A nanobody against a VapC family toxin

The surface covered by the nanobody consisted of two helical stretches and the loops that follow them, mixing nonpolar side chains, exposed backbone and several positive charges. It belonged to the type II toxin-antitoxin system VapC family toxin of an Alphaproteobacteria bacterium.

Target sequence: MRLLVDTHALLWWLTDNPRLSYAAEAAIADPDNDVFVSACIGYEIAYKQRLGRLPALPESLTRRLEREGIGAMPVSLGHALAAAALPGPHRDPWDRIMMAQALAEHCHVVTVDRVFADYNVPVLW

Starting nanobody: QVQLVESGGGLVQAGGSLRLSCAASGSISSLSAVGWYRQAPGKQRELVAVINSQGITSYADSVEGRSTISSDNAKNTVYLQLSSLKPEDTAVYYCNAIEASYIDIDDPEEYWGQGTQVTVSS

Co-folded model of the target and the binder:
């Protein structure tokens, strides 16, 4: 199964936070699954850390993702155009990019946020 | 709780300088950033400068090159040095502190001072 992990789920995985559901934890840990994060959440995390709105991680995100076996999925022009074209009112550009990536790349999104299901994106939680 | 006390505001001529101070006290060990916002009459509050717990600074475009934010950890005080002041810099300046967590990345805990008036005469 191909998994695209959202920002909250990723941070809870990296920090062993019990807010991560048992199903999400099991799916991310399963060696038969290919686990990714969107490159766009790298911008979101780093920008918030620069402003002090997220805590710093003990090591760089890139190094941590490598150690966890989590791939970074680049945002293509095709992903961005599809995100803008999604039918519906949701305005968060990061969520829309992830929705478009999940549909195009055949991923389940690991997220607590039900808005992804409203856009017919498969969700795991 | 976190308490923030601003000082150093006042009246200054255009082209002049001021140093604002923000002294923090209370449960401050978990603060991830301290910074300054300003609000002019009839306008929205806007970021001026911030320094995070790693010492990384960020500035609004309107004050970049004319401001310096710095910290004195021994005094738990953050300073904003403003120079080449313009009448457009006239505002109430607020100290802001942030306590970040991984629980809700969109809504960290924030604390605010009462504000200090800066008035720049032409």
């Amino acid at each position: 199964m191909r998994l695209l992990v959202d920002t909250h789920a990723l941070l809870w995985w990296l920090t062993d936070n019990p807010r991560l559901s048992y199903a999400a934890e099991a799916a991310i840990a399963d060696p038969d699954n290919d686990v990714f994060v969107s490159a766009c959440i790298g911008y979101e995390i780093a920008y918030k850390q620069r402003l002090g709105r997220l805590p710093a991680l003990p090591e760089s995100l890139t190094r941590r993702l490598e150690r966890e076996g989590i791939g970074a999925m680049p945002v293509s022009l095709g992903h961005a155009l599809a995100a803008a074209a999604l039918p519906g009112p949701h305005r968060d550009p990061w969520d829309r990019i992830m929705m478009a990536q999940a549909l195009a790349e055949h991923c389940h999104v690991v997220t607590v946020d039900r808005v992804f299901a409203d856009y017919n994106v498969p969700v795991l939680w | 709780q976190v308490q923030l006390v601003e000082s150093g505001g006042g009246l200054v001529q255009a082209g002049g300088s001021l140093r604002l101070s923000c002294a923090a006290s209370g449960s401050i060990s978990s603060l991830s950033a301290v910074g300054w916002y300003r609000q002019a009459p009839g306008k929205q509050r806007e970021l001026v400068a911030v320094i995070n717990s790693q010492g990384i600074t960020s500035y609004a475009d309107s004050v970049e090159g004319r401001s310096t934010i710095s910290s004195d950890n021994a005094k738990n005080t953050v300073y904003l040095q403003l120079s080449s002041l313009k009448p457009e810099d006239t505002a109430v300046y607020y100290c802001n502190a942030i306590e970040a967590s991984y629980i809700d990345i969109d809504d960290p805990e924030e604390y605010w001072g009462q504000g200090t008036q800066v008035t720049v005469s032409s």

Every structure and every effect on binding described here was predicted by computer, not measured. Residues were numbered sequentially along each chain, without an antibody scheme. All edits were in the binder's three recognition loops, CDR1 to CDR3.

Round 1. The edit p.Ile105Tyr replaced a CDR3 residue that rested against target Thr7, His8 and Leu54 and hydrogen-bonded through its backbone to His8 and Lys48. The variant was a poorer predicted binder than the starting design and was dropped. Tyrosine reached target Leu11 and hydrogen-bonded to Glu44, but the backbone bonds disappeared, suggesting that the larger ring displaced the loop.

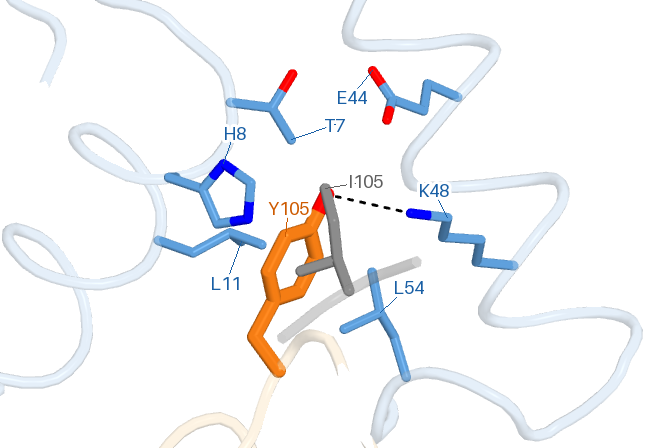
The edit p.Ile105Tyr, old side chain gray and new one orange, with target Thr7, His8, Leu11, Glu44, Lys48 and Leu54 in blue. Only one of the repeated predictions is pictured each time, with dashes for its possible hydrogen bonds; some don't hold up in repeat predictions, and the text doesn't count them.

Round 2. In CDR3, p.Ser101Leu changed a serine that only grazed target Leu54 and Pro55. It came out far behind in the prediction and was discarded. No reliable bound arrangement emerged. Such light contacts did not explain the loss, though the loop may have needed a small or polar residue here.

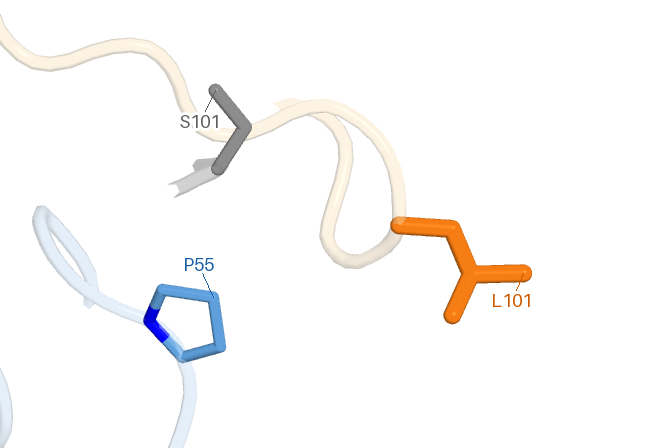
The edit p.Ser101Leu, overlaid on the earlier pose, beside target Pro55.

Round 3. With p.Ile105Ser, a small polar residue replaced the isoleucine lying against target Thr7, His8 and Leu54. By the model, this design was far less likely to bind, and isoleucine stayed. The complex could not be modelled with confidence. Together with the tyrosine result, this suggested a need for a medium-sized nonpolar side chain.

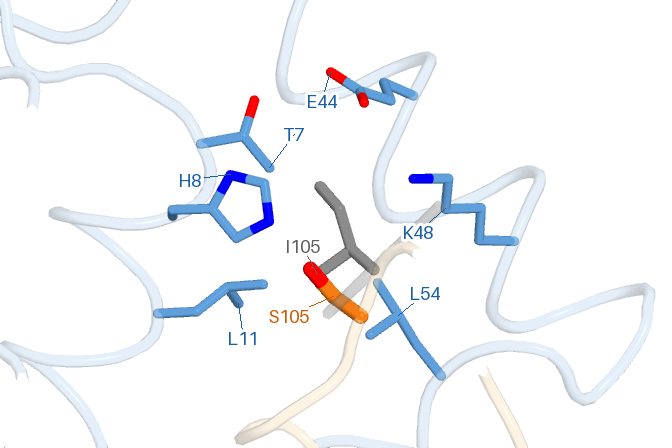
The edit p.Ile105Ser near target Thr7, His8, Lys48 and Leu54.

Round 4. Two CDR2 edits, p.Ile56Tyr and p.Thr57Lys, altered residues that met target Arg50, the first by packing and the second by a backbone hydrogen bond. The pair came out behind in the prediction and was not kept. Neither new residue held a steady contact, and binder Ile105 lost its bond to target His8. Either tyrosine's bulk or lysine's positive charge near the arginine could have been responsible.

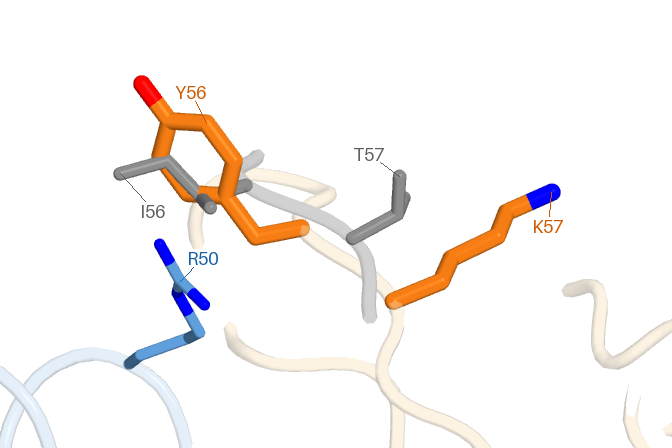
The edits p.Ile56Tyr and p.Thr57Lys beside target Arg50.

Round 5. In CDR1, p.Ala33Gly removed the methyl group of an alanine that sat against target Gly52. The result was a better predicted binder and became the best design so far. Glycine hardly touched the target, but binder Ile98 now reached target Gly52, and binder Tyr102 reached target Leu54. The extra room probably let the target loop settle closer to CDR3.

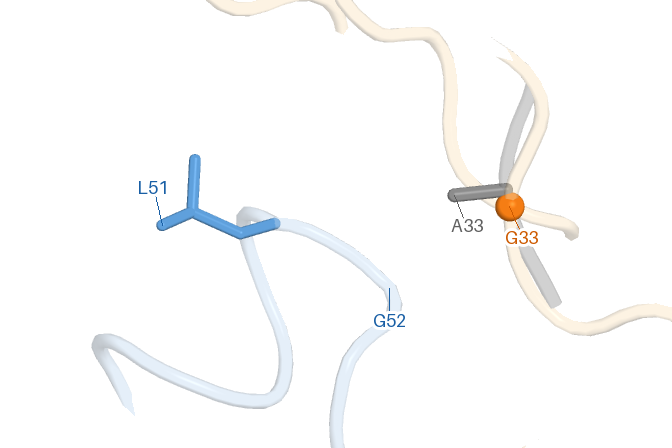
The edit p.Ala33Gly facing target Leu51 and Gly52.

Round 6. This round combined p.Ser32Gly, at a CDR1 serine hydrogen-bonded to the backbone of target Gly52, with p.Ile56Val, at the contact with target Arg50. The model made the variant less likely to bind than the best design so far, so both edits were dropped. Valine still lay against Arg50, while glycine lost the hydrogen bond, which seemed the likelier cost.

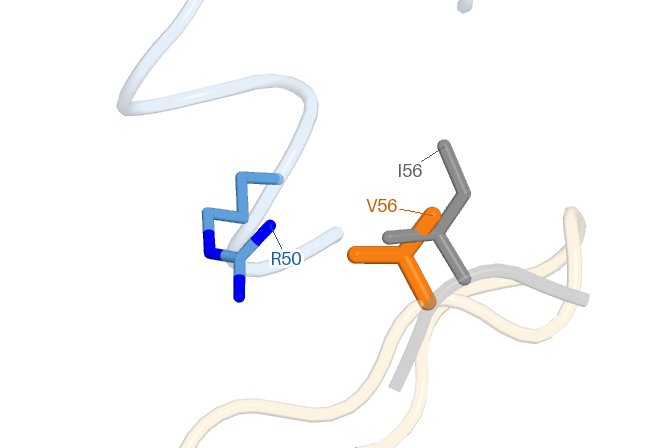
The edit p.Ile56Val beside target Arg50.

Round 7. The edit p.Gly33Asp, at the glycine skimming target Gly52, came with p.Tyr102Phe in CDR3. That tyrosine nestled among target Leu11, Thr15, Leu54, Pro55 and Leu57, and hydrogen-bonded to the backbone of Pro55 and Ala56. The variant was a far poorer predicted binder and was set aside. Its placement was uncertain. Aspartate may have crowded the target loop, but its effect could not be separated from the loss of the tyrosine hydroxyl.

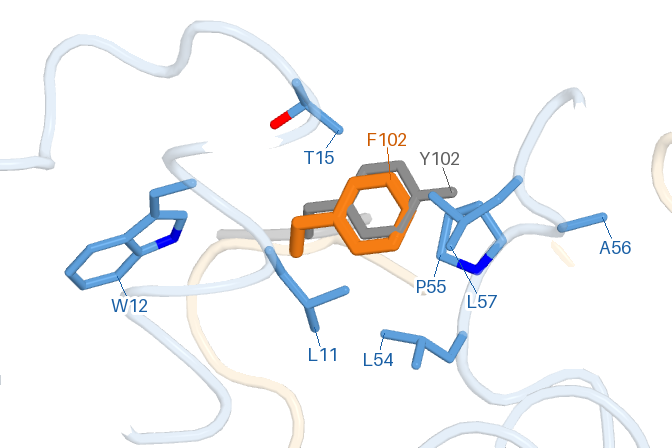
The edit p.Tyr102Phe among target Leu11, Trp12, Thr15 and Leu54 to Leu57.

Round 8. Tryptophans entered through p.Ser58Trp, at a CDR2 serine that had hydrogen-bonded to target Arg50, and p.Ala100Trp, at a CDR3 alanine tucked against target Arg53, Leu54 and Pro55. The design fell far behind in the prediction and was dropped. No dependable complex was found, plausibly because one or both large rings lacked room.

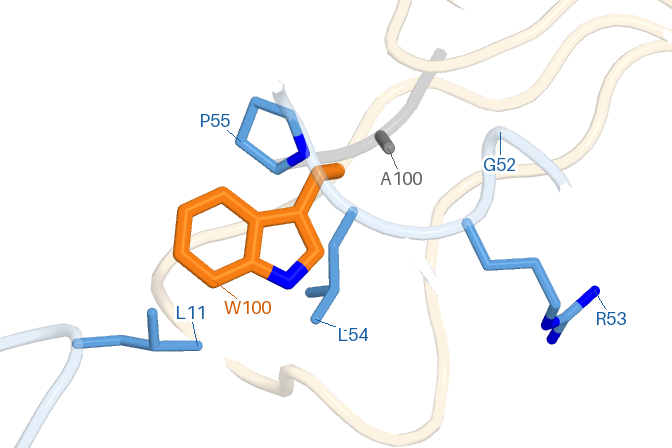
The edit p.Ala100Trp near target Leu11 and Gly52 to Pro55.

Round 9. Here p.Ile56Val was made alone, shortening the side chain that leaned on target Arg50. It came out about level in the prediction, and isoleucine was retained. Valine preserved the contact, which pointed to p.Ser32Gly as the main liability in round 6.

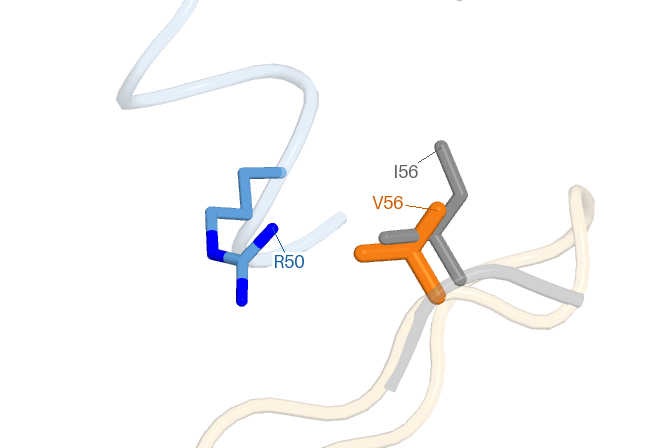
The single edit p.Ile56Val with target Arg50.

Round 10. The edit p.Val34Leu changed a CDR1 residue with no lasting target contact, and p.Ile103Asn changed a CDR3 residue resting on target Arg19. This variant was more likely to bind, by the model, and both edits were carried forward. Asparagine stayed against Arg19 and added hydrogen bonds to it and to target Asn17, while leucine made no steady contact. An amide probably suited this polar patch, although an indirect contribution from the leucine remained possible.

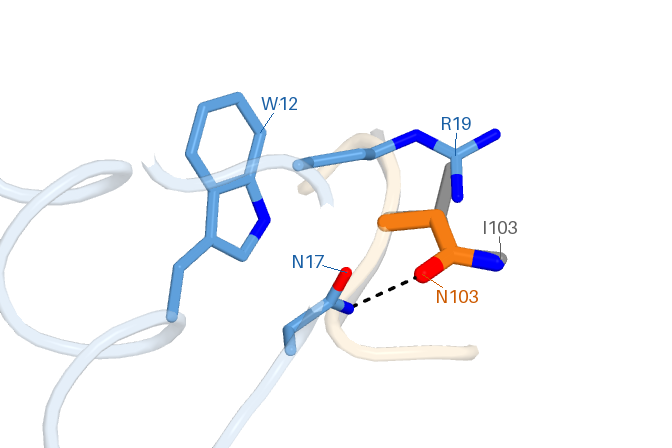
The edit p.Ile103Asn near target Trp12, Asn17 and Arg19.

Round 11. In CDR3, p.Tyr102Asn removed the ring seated among the target's leucines and Pro55, while p.Glu110Gln neutralized a salt-bridge partner of target Arg53. The outcome was a much poorer predicted binder, and neither edit was kept. No trustworthy contacts could be read. Lost nonpolar packing, lost charge pairing or both could have caused the decline.

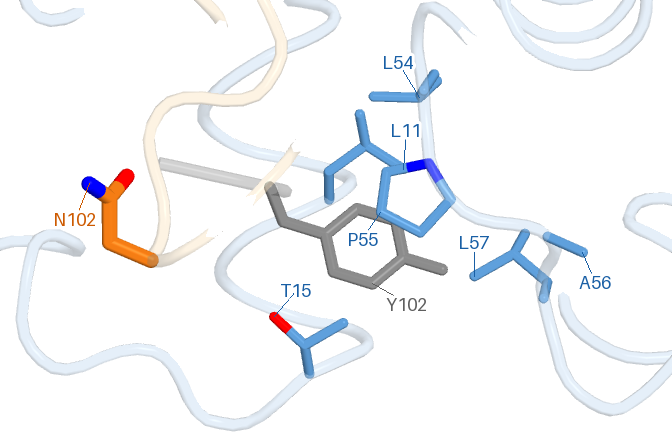
The edit p.Tyr102Asn, overlaid on the earlier pose, among target Leu11, Thr15 and Leu54 to Leu57.

Round 12. The edit p.Ser32Thr added a methyl group to the residue bonded to the backbone of target Gly52. By the model, binding was about as likely as before, and the best design so far stood. Threonine kept the hydrogen bond, consistent with the hydroxyl being what mattered.

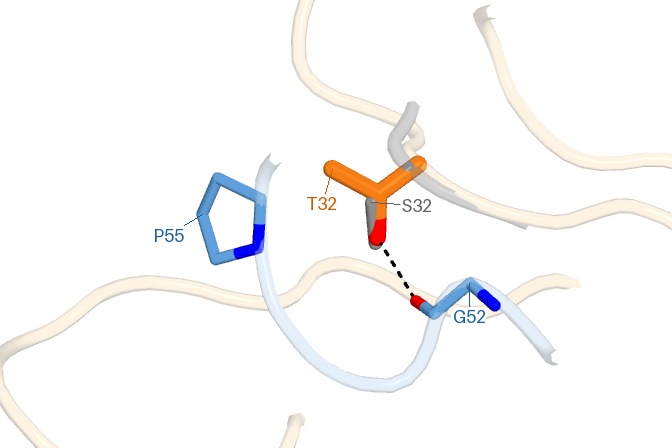
The edit p.Ser32Thr beside target Gly52 and Pro55.

Round 13. CDR3 received p.Ile98Val, p.Ala100Ser, p.Tyr102Gly and p.Asn103Arg. The first two positions lined the target loop from Gly52 to Pro55, the tyrosine filled the leucine-rich patch, and the asparagine bonded to target Asn17 and Arg19. The prediction put this design far behind, and it was discarded. Its bound position was unresolved. Removing the ring and putting a positive charge near Arg19 were both plausible costs, but neither was isolated.

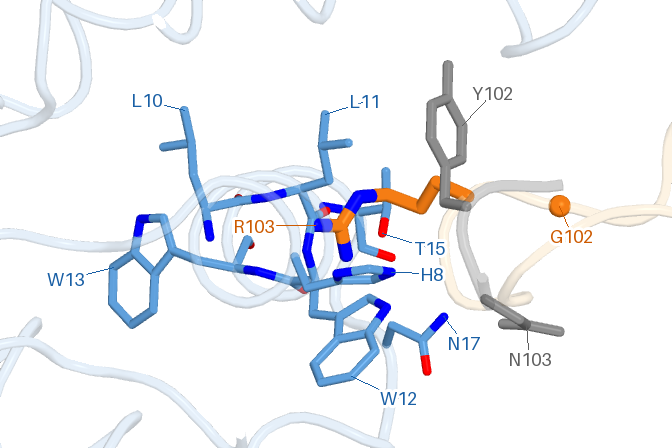
The edits p.Tyr102Gly and p.Asn103Arg, overlaid on the earlier pose, near target Leu11, Trp12, Thr15 and Asn17.

Round 14. In CDR1, p.Leu31Phe, at a residue without steady target contact, accompanied p.Ser32Thr, at the hydrogen bond to target Gly52. The variant was a comparable predicted binder and was not adopted. Phenylalanine found no stable partner, while threonine kept the bond and touched target Pro55. Binder Ala100 lost contact with that proline and binder Asn103 lost its bond to target Arg19, so gains and losses may have cancelled.

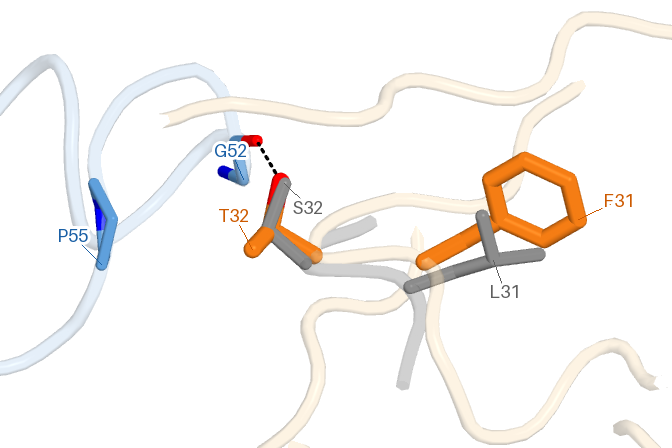
The edits p.Ser32Thr and p.Leu31Phe with target Gly52 and Pro55.

Round 15. The edits were p.Ser32Thr, p.Gln54Glu, p.Glu99Asp and p.Tyr102Phe. Beforehand, the serine bonded to target Gly52, the CDR2 glutamine touched target Ala56, the CDR3 glutamate had no steady partner, and the tyrosine occupied the leucine-rich patch. The combination came out ahead in the prediction and became the best design so far. Threonine kept its bond and reached target Pro55, the new glutamate stayed on Ala56, and aspartate made no lasting contact. Phenylalanine retained the ring's packing and the backbone bond to target Trp12, without the bonds to Pro55 and Ala56. No single edit could be credited, but the tyrosine hydroxyl appeared dispensable, casting suspicion on p.Gly33Asp in round 7.

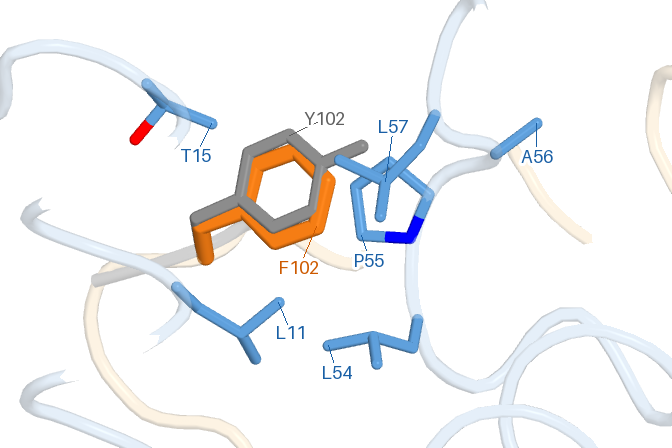
The edit p.Tyr102Phe with target Leu11, Thr15 and Leu54 to Leu57.

Round 16. The edits p.Thr32Asn and p.Asn52Thr changed residues bonded to the target backbone, the first at Gly52 and the second, from CDR2, at Gln49 and Arg50. With them came p.Ser58Glu, at a light contact with target Arg50 and Leu51, and p.Pro108Glu, at a CDR3 proline against target Arg53. The design was far less likely to bind, by the model, and was dropped. The glutamates formed salt bridges with those arginines, and binder Asn32 bonded to the target backbone, but binder Thr52 made only glancing contact. Losing the hydrogen bonds at position 52, or proline's rigidity, may have outweighed the new charge pairs.

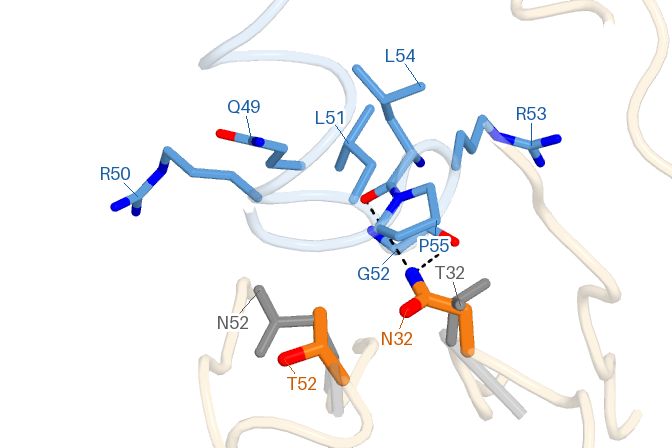
The edits p.Thr32Asn and p.Asn52Thr along target Gln49 to Pro55.

Round 17. CDR3 took p.Ala100Gln, p.Asn103Trp, p.Pro108Tyr and p.Glu110Gln. The alanine, proline and glutamate had all contacted target Arg53, and the asparagine had bonded to target Asn17 and Arg19. This was a far poorer predicted binder and was not kept. It adopted no convincing position on the target. Crowding around Arg53 and lost polar contacts were possible causes.

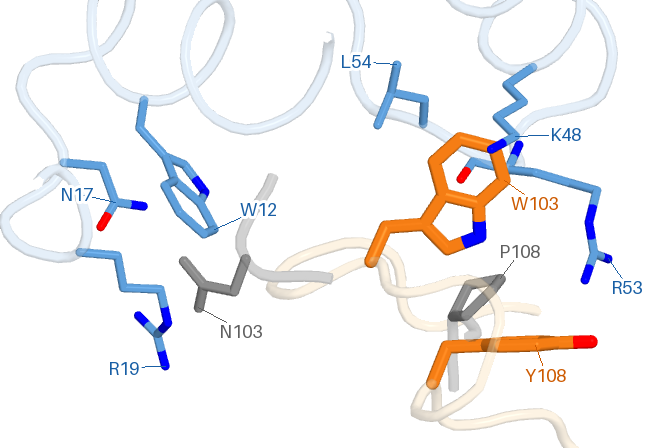
The edits p.Asn103Trp and p.Pro108Tyr, overlaid on the earlier pose, near target Asn17, Arg19, Lys48 and Arg53.

The best design overall came from round 15 and was a far better predicted binder than the start, with a confidently modelled interface. It carried p.Ser32Thr, p.Ala33Gly, p.Val34Leu, p.Gln54Glu, p.Glu99Asp, p.Tyr102Phe and p.Ile103Asn.

Final nanobody: QVQLVESGGGLVQAGGSLRLSCAASGSISSLTGLGWYRQAPGKQRELVAVINSEGITSYADSVEGRSTISSDNAKNTVYLQLSSLKPEDTAVYYCNAIDASFNDIDDPEEYWGQGTQVTVSS

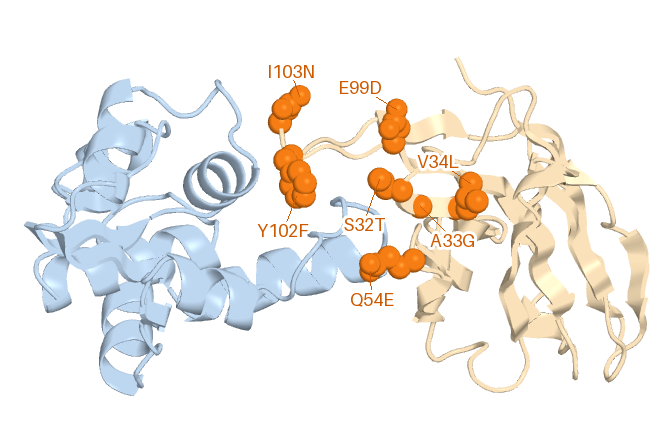
The final complex, with the target pale blue, the binder pale orange and side chains differing from the start as orange spheres.

Against this target, the predictions favored a CDR3 with an aromatic ring at binder position 102 for the leucine-rich patch and isoleucine at 105 beside target Thr7 and His8. In the best design, binder Asn103 met target Asn17 and Arg19, binder Asp106 paired with target Lys48, and binder Ile98, Ala100, Pro108 and Glu110 surrounded target Arg53. Along the target's Gln49 to Gly52 stretch, the favored binder had a hydroxyl at 32, glycine at 33, asparagine at 52 and a branched aliphatic residue at 56. The predictions disfavored leucine at 101 and tyrosine or serine at 105. They also went against combinations that removed the ring at 102, enlarged 100 or neutralized 110, although those edits were never tested alone. Close fit and backbone hydrogen bonds appeared to count for more than added salt bridges.